Side-chain swaps in a minibinder

The target is a 3-keto-disaccharide hydrolase domain-containing protein from Planctomycetota.

Target sequence: MPNARGQGRANSGVYIQSRYEVQVLDSFGLKGEFNEAASLYRFKAPDANLCFPPLVWQTYDIEFQAARFDGEKKKNCPATVIVWHNGVVVQNRVELANKTGGGAAESPISLPTKLQDHGNPVRFRNIWLIDRSGSAAAQSVAMQAKRSE

Starting binder: LKIDYQYLVQKKNGDLVLILFIGKFAVTIRIFPDGRVRVFVQFLGDDEDDEDRRIRRRLLRLFRDMGIPVYYDDRNGNPRLRDPFDFDDDRRRR

Structure prediction before any mutation:
């Protein structure tokens, strides 16, 4: 079975606090591997591959809680994430031991959540970020994505 | 209502997910091991026209009449306003 990233497949990602990447798109018909749609990139595959065929809108919903640090800036509680892909939970309050892939190092400082452009034909719409804590330590992130070709 | 395409996925925990494509909608049916059923409906196109709205209303009525919890994901609204699907821990609540 070919790896989705190894064959010119469209991908993108959402970096929660610039640190943790949730993969977007391009795994229709594949196994749920750690570098496929709704995976936590190279850390954990989704519980199932719910990717839709190309050219239709898909939904991603993410609930995030940041890692917590003590007064000496040592991590005492890992970040956690819940990911729904197309309405189905595929990452269920997963503890994140560290940043993923090319993400920024963990620290007590809140960093921006961003969409990553890999130069692929992907469109986004209905992008929402809701700061549930007032300090960006707890966020809800939602978006729809579509492979344009 | 005609099903244009469908497929079945099994989650690692044993839940079954049946996905039906009807018009421009995806109807995602989650079937738990204990027999409970939950339905999530989403629009896959850019904008609903009158026919799309008619199909959506028929889909929601069908499941409601069967007593099956159904949720329509209206992405044009604020996510906080759309997040009251109140079943289990599968979807986070505000």
């Amino acid at each position: 079975m070919p790896n989705a990233r190894g064959q010119g497949r469209a991908n993108s990602g959402v970096y929660i606090q610039s640190r943790y990447e949730v993969q977007v798109l391009d795994s229709f018909g594949l196994k749920g591997e750690f570098n496929e749609a709704a995976s936590l990139y190279r850390f954990k595959a989704p519980d199932a591959n719910l990717c839709f065929p190309p050219l239709v809108w898909q939904t991603y919903d993410i609930e995030f809680q940041a890692a917590r640090f003590d007064g000496e800036k040592k991590k005492n509680c890992p970040a956690t994430v819940i990911v729904w892909h197309n309405g189905v939970v595929v990452q269920n309050r997963v503890e994140l031991a560290n940043k993923t892939g090319g993400g920024a190092a963990e620290s007590p400082i809140s960093l921006p959540t961003k969409l990553q452009d890999h130069g692929n034909p992907v469109r986004f719409r209905n992008i929402w970020l809701i700061d549930r804590s007032g300090s960006a330590a707890a966020q809800s992130v939602a978006m729809q994505a579509k492979r344009s070709e | 209502l005609k099903i244009d395409y469908q497929y079945l996925v099994q989650k690692k925990n044993g839940d079954l997910v049946l996905i039906l494509f009807i018009g421009k909608f995806a109807v995602t049916i989650r079937i738990f091991p204990d027999g409970r059923v939950r339905v999530f409906v989403q629009f896959l196109g850019d904008d609903e026209d009158d026919e799309d709205r008619r199909i959506r209303r028929r889909l929601l009525r069908l499941f409601r009449d069967m007593g099956i919890p159904v949720y329509y994901d209206d992405r044009n609204g604020n996510p906080r306003l759309r997040d009251p699907f109140d079943f289990d821990d599968d979807r986070r609540r505000r």

All structures and outcomes here are computed predictions, and none has been tested by experiment.

Is G45R predicted to help or hurt binding to the target?

Result: It helps, and this variant becomes the reference. Binder loop residue 45 hydrogen-bonds to the target's Arg125 through its backbone, which glycine and arginine can both do. The new side chain finds no lasting partner. The binder's Val9 gains packing against target Leu50, but the contacts leave the arginine's role unclear.

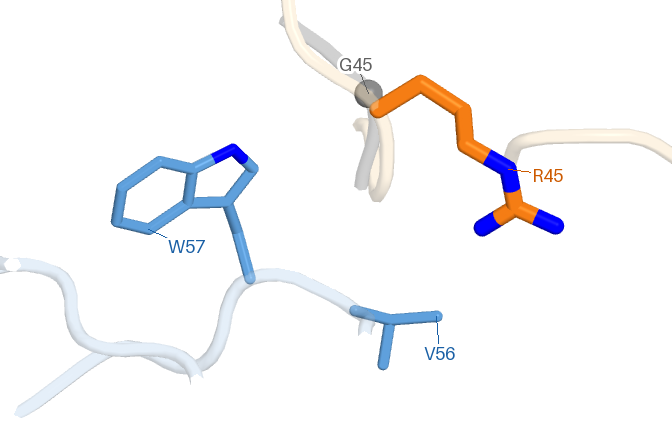
G45R near target Val56 and Trp57, with the old side chain gray, the new one orange and target residues blue. Only one of the repeated predictions is pictured each time, with dashes for its possible hydrogen bonds; a bond that most other predictions lack is treated as absent in the text.

After K11M and L81P, is the binder expected to attach better?

Result: Yes, and both swaps join the reference. In the binder's first strand, Met11 keeps lysine's packing on target Ala48 and Val88 but loses a hydrogen bond to the Val89 backbone. An uncharged chain may suit these nonpolar neighbours. In a binder loop, Pro81 gives up leucine's contacts with target Asp61, Ile130, Ser140 and Ala142, though it may stiffen the loop. Neither swap can be credited alone.

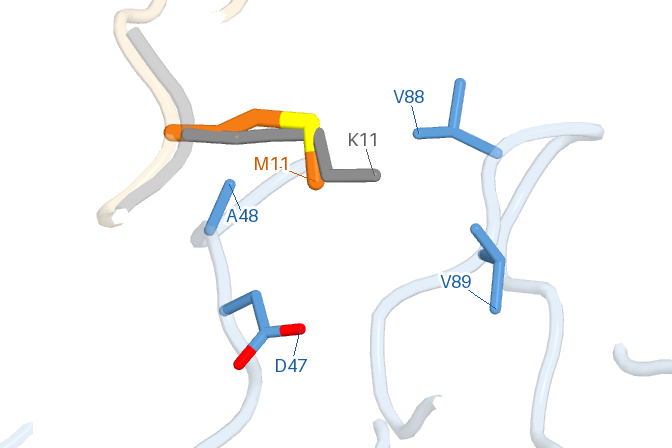
K11M with target Asp47, Ala48, Val88 and Val89.

What verdict does D73R earn?

Result: Neutral; predicted binding is flat, and the reference stands. The binder's loop residue Asp73 only grazes target Thr59 and Gln144. Arg73 rests on Thr59 and forms a salt bridge with target Asp61, but the binder's Arg75 loses those same contacts. One arginine seems simply to replace the other.

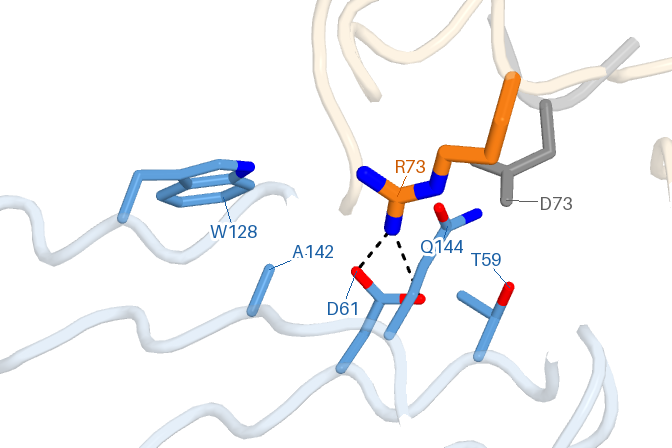
D73R with target Thr59, Asp61, Trp128, Ala142 and Gln144.

Could K12R with D90Q weaken the interaction?

Result: Unlikely; it is predicted to stay similar, and neither swap is kept. Like lysine, the binder's loop residue Arg12 lies against target Asp47 and bonds to it backbone to backbone. It adds a hydrogen bond to the target's Pro46 backbone, while binder Gln90 loses aspartate's backbone bond to target Asn92. The changes may cancel, or both may matter little.

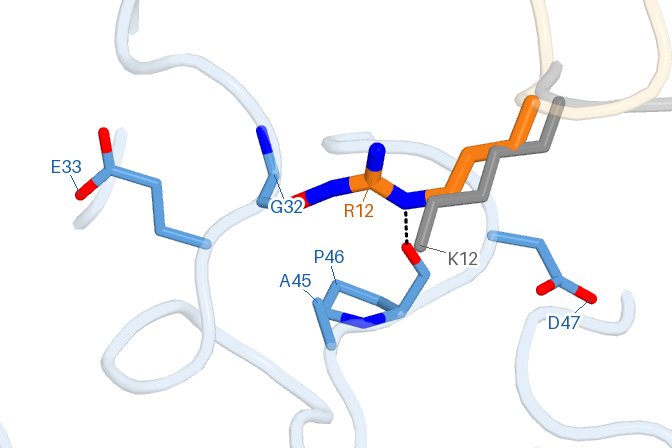
K12R with target Gly32, Glu33, Ala45, Pro46 and Asp47.

What happens to binding in the V17I and R75Y variant?

Result: Predicted binding goes down, so the reference stays. In the binder's second strand, Ile17 keeps valine's contact with target Val88 but loses Leu50. The binder's loop residue Tyr75 still lies against target Asn126 and Gln144 and reaches Arg125, but lacks arginine's salt bridge to Asp61 and hydrogen bond to the Met143 backbone. Binder Val9 and Lys12 also lose their hold on the target. Either swap could be responsible.

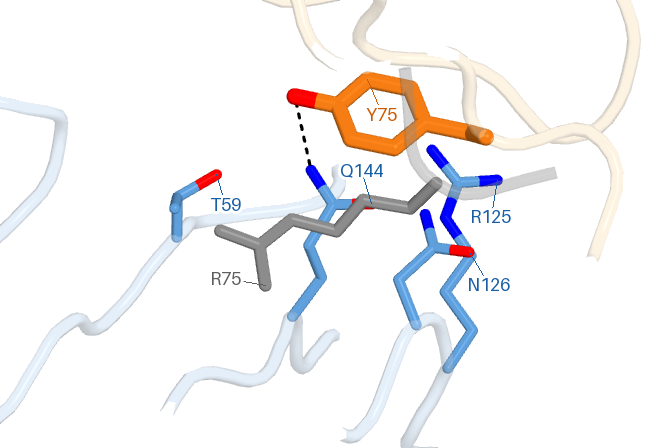
R75Y with target Thr59, Arg125, Asn126 and Gln144, the old binder overlaid on the new pose.

Do R45P and R80N together favour or disfavour binding?

Result: Neither, by prediction, and they are not kept. Binder Pro45 loses the backbone hydrogen bond to target Arg125, and Asn80, also in a loop, loses arginine's salt bridge to target Asp61. New hydrogen bonds, from binder Asn76 to target Arg125 and from binder Asp73 to target Gln144, may compensate. Neither arginine looks essential.

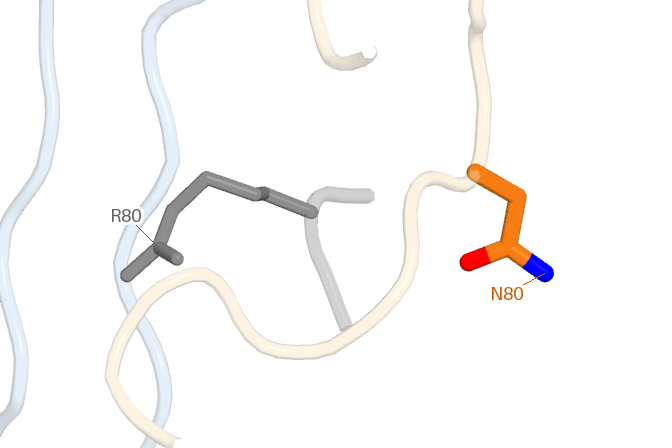
R80N, with the old binder overlaid on the new pose and no target residue near enough to draw.

Does R75K help or hurt?

Result: Neither; predicted binding holds level, and Arg75 stays. The shorter lysine keeps only the packing on target Asn126, losing the Asp61 salt bridge and the contacts with Thr59, Met143 and Gln144. The binder's Gln42 and Asp73 now hydrogen-bond to Thr59, perhaps filling the gap. Losing this salt bridge is therefore unlikely, by itself, to explain the earlier decline with Tyr75.

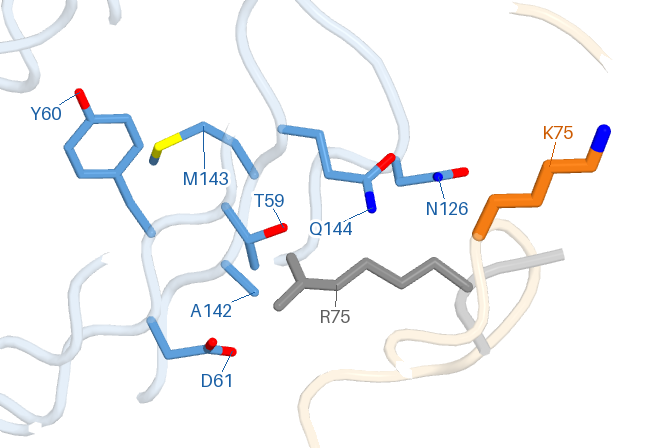
R75K with target Thr59, Tyr60, Asp61, Asn126, Ala142, Met143 and Gln144.

After F85S, should the binder attach better?

Result: No, it is predicted to attach about as before, and the swap is dropped. The binder's loop residue Phe85 leans on target Trp84, whereas the small, polar serine makes no lasting contact. Binder Pro81 and Pro84 pick up target Ile130 and Glu63 respectively, so this loop seems able to find other footholds.

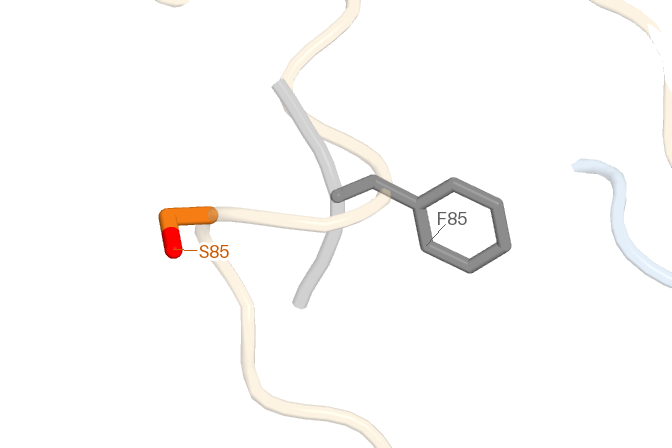
F85S, with the old binder overlaid on the new pose and no target residue within drawing range.

What verdict goes to T28R with R80E?

Result: Strongly unfavourable; predicted binding falls a long way, and both swaps are discarded. In the binder's third strand, Thr28 just brushes target Phe52, Asn86 and Val88. Arg28 presses on Val88 and hydrogen-bonds to the Gly87 backbone, but its bulk may crowd the interface: binder Val17 loses target Leu50, and binder Phe40 loses target Asn86. Binder Glu80 loses the salt bridge to target Asp61. The Asn80 variant tolerated that loss, so crowding at 28 or repulsion between Glu80 and Asp61 seems more plausible.

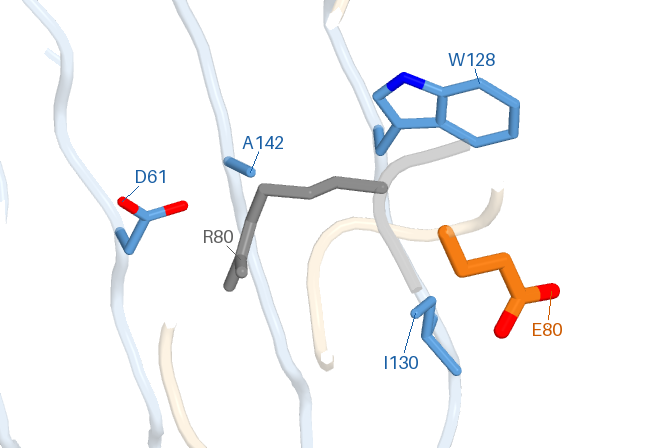
R80E with target Asp61, Trp128, Ile130 and Ala142.

Could I19F with R75K weaken the interaction?

Result: Yes, it is predicted to, and the reference is unchanged. In the binder's second strand, Phe19 keeps isoleucine's packing on target Phe52 and extends to Leu50. However, binder Val17 loses Leu50, and binder Lys12 leaves target Asp47. Lys75 trades arginine's contacts for packing on target Arg125. Since R75K alone was neutral, suspicion falls on the larger ring at 19, which may displace its neighbours.

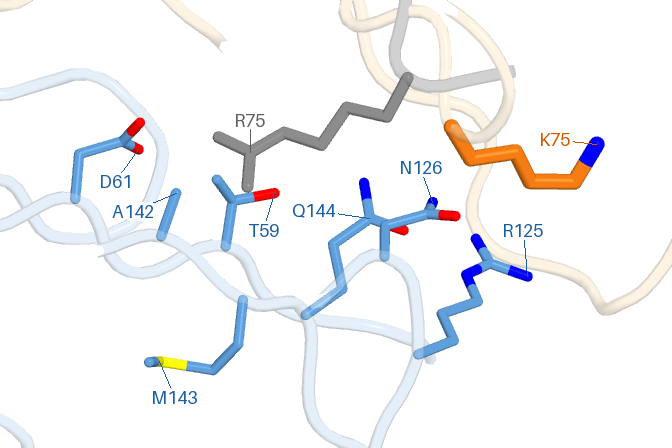
R75K with target Thr59, Asp61, Arg125, Asn126, Ala142, Met143 and Gln144.

What happens to binding with Q42A?

Result: It is expected to go down, so Gln42 stays. From the binder's fourth strand, glutamine packs against target Phe52 and Asn86 and hydrogen-bonds to Asn86. Alanine is too short to do either, and no other contact changes. This site appears to reward both reach and a polar tip.

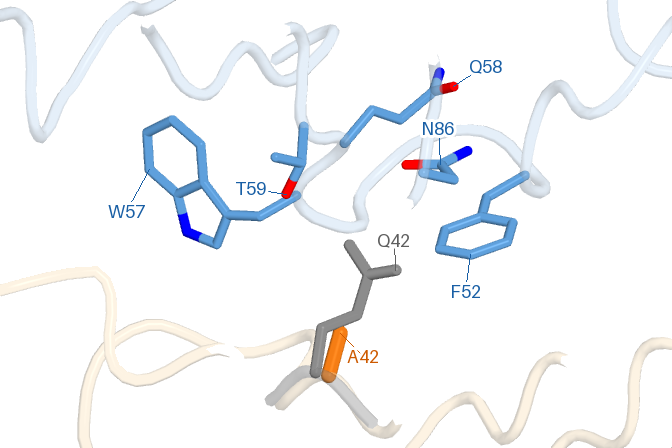
Q42A with target Phe52, Trp57, Gln58, Thr59 and Asn86.

Do Y5E and F87Y favour or disfavour binding?

Result: They are predicted to do neither, and are left behind. Position 5, in the binder's first strand, has no persistent target contact with either side chain. Neither does the binder's loop residue Phe87, whereas Tyr87 settles against target Ile82, Trp84 and Arg93 and hydrogen-bonds to Arg93. These added contacts bring the pair no net gain.

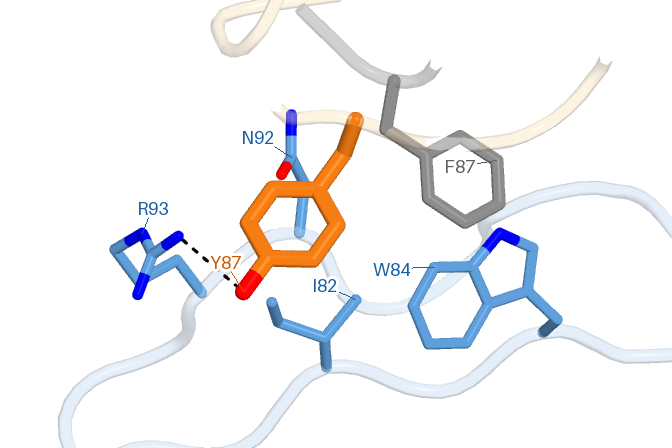
F87Y with target Ile82, Trp84, Asn92 and Arg93.

Does K12E with R75K help or hurt?

Result: Neither; modelled binding is about the same, and the reference stands. Binder Glu12 loses lysine's contacts with target Asp47, as might be expected of like charges. This time binder Lys75 retains the salt bridge to target Asp61, packs on Asn126, Ala142 and Gln144, and bonds through its backbone to Trp128. Lysine's partners vary between variants, suggesting an adaptable loop and an Asp47 contact that can be spared.

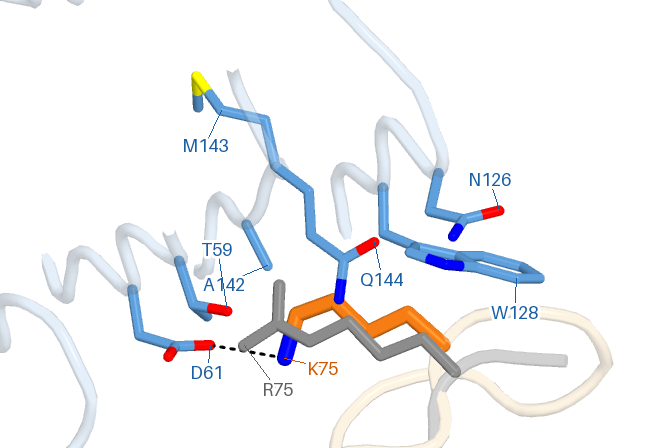
R75K with target Thr59, Asp61, Asn126, Trp128, Ala142, Met143 and Gln144.

After V41I and G77T, is the binder expected to attach better?

Result: Yes, and this variant becomes the reference. Neither binder position, 41 in the fourth strand or 77 in a loop, holds a target contact before or after. Elsewhere, binder Met11, Gln42 and Pro81 gain contacts with target Asp47, Thr59 and Ile130 respectively, while some others lapse, including binder Arg75's with Thr59. Isoleucine might improve the binder's internal packing, or threonine might restrain the loop, but the contacts do not settle the cause.

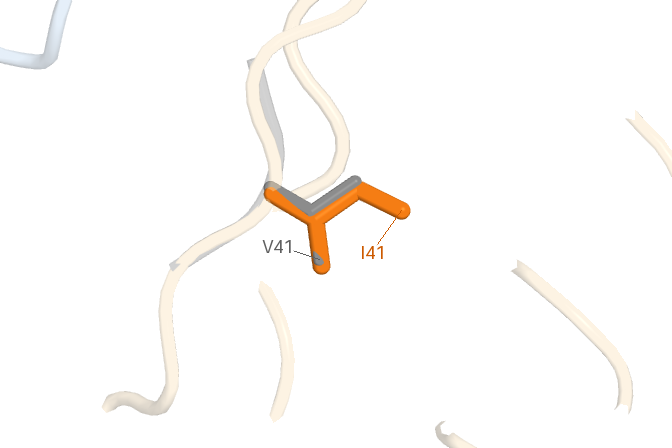
V41I, with no target residue close enough to show.

What verdict do F40W and R82M receive?

Result: Unfavourable; predicted binding goes down, and neither is kept. In the binder's fourth strand, Phe40 covers target Asn86 and Gly87, while the larger tryptophan retains only Gly87. The binder's loop residue Arg82 merely skims target Ile130 and Arg132, and methionine holds neither. Binder Arg75 also slips off target Asn126 and Gln144. A poorly fitting ring is plausible, but the two swaps are not separated.

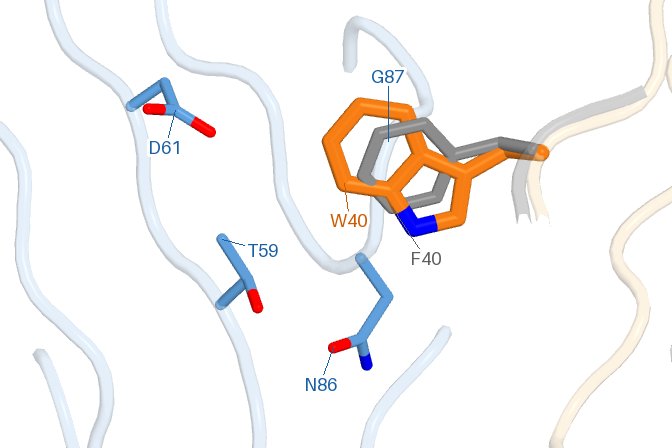
F40W with target Thr59, Asp61, Asn86 and Gly87.

The best design carries K11M, V41I, G45R, G77T and L81P. It is predicted to bind far better than the starting binder, with a confidently modelled interface.

Final binder: LKIDYQYLVQMKNGDLVLILFIGKFAVTIRIFPDGRVRVFIQFLRDDEDDEDRRIRRRLLRLFRDMGIPVYYDDRNTNPRPRDPFDFDDDRRRR

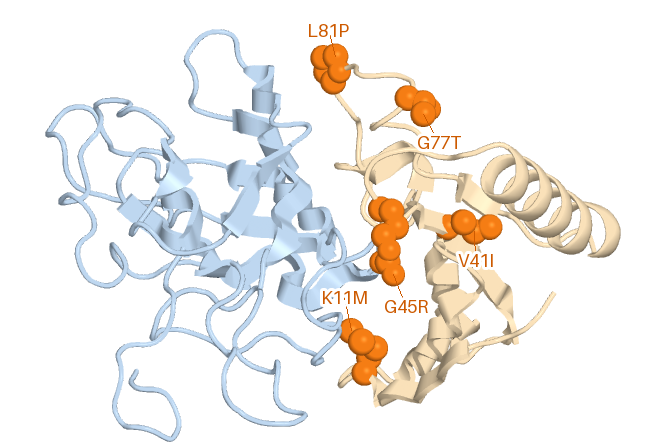
The final complex, with the target pale blue, the binder pale orange and side chains that differ from the start as orange spheres.

The predictions favour a nonpolar binder face over the target's Leu50, Phe52 and Val88, supplied by Val9, Met11, Val17, Ile19, Phe21, Ala26 and Leu44. Beside it, binder Phe40 covers target Asn86 and Gly87. Binder position 42 has the most direct support: it wants a side chain like glutamine, able to pack on Phe52 and hydrogen-bond to Asn86.

In the binder's loops, Leu44 and Asp46 hydrogen-bond to target Trp57, and Asp46 pairs with target Lys146, though neither was varied. Arginine or lysine suits binder position 75, near target Asp61, while a further arginine at 73 adds nothing. Binder Pro81 rests on target Trp128 and Ile130, and positions 12 and 85 appear tolerant.

The predictions argue against trimming Gln42 to alanine. More tentatively, because these swaps came in pairs, they discourage larger side chains at binder positions 17, 19, 28 and 40, tyrosine at 75, an acid at 80 and methionine at 82. Overall, they favour preserving the fit of the binder's strands over adding bulk to gain contacts.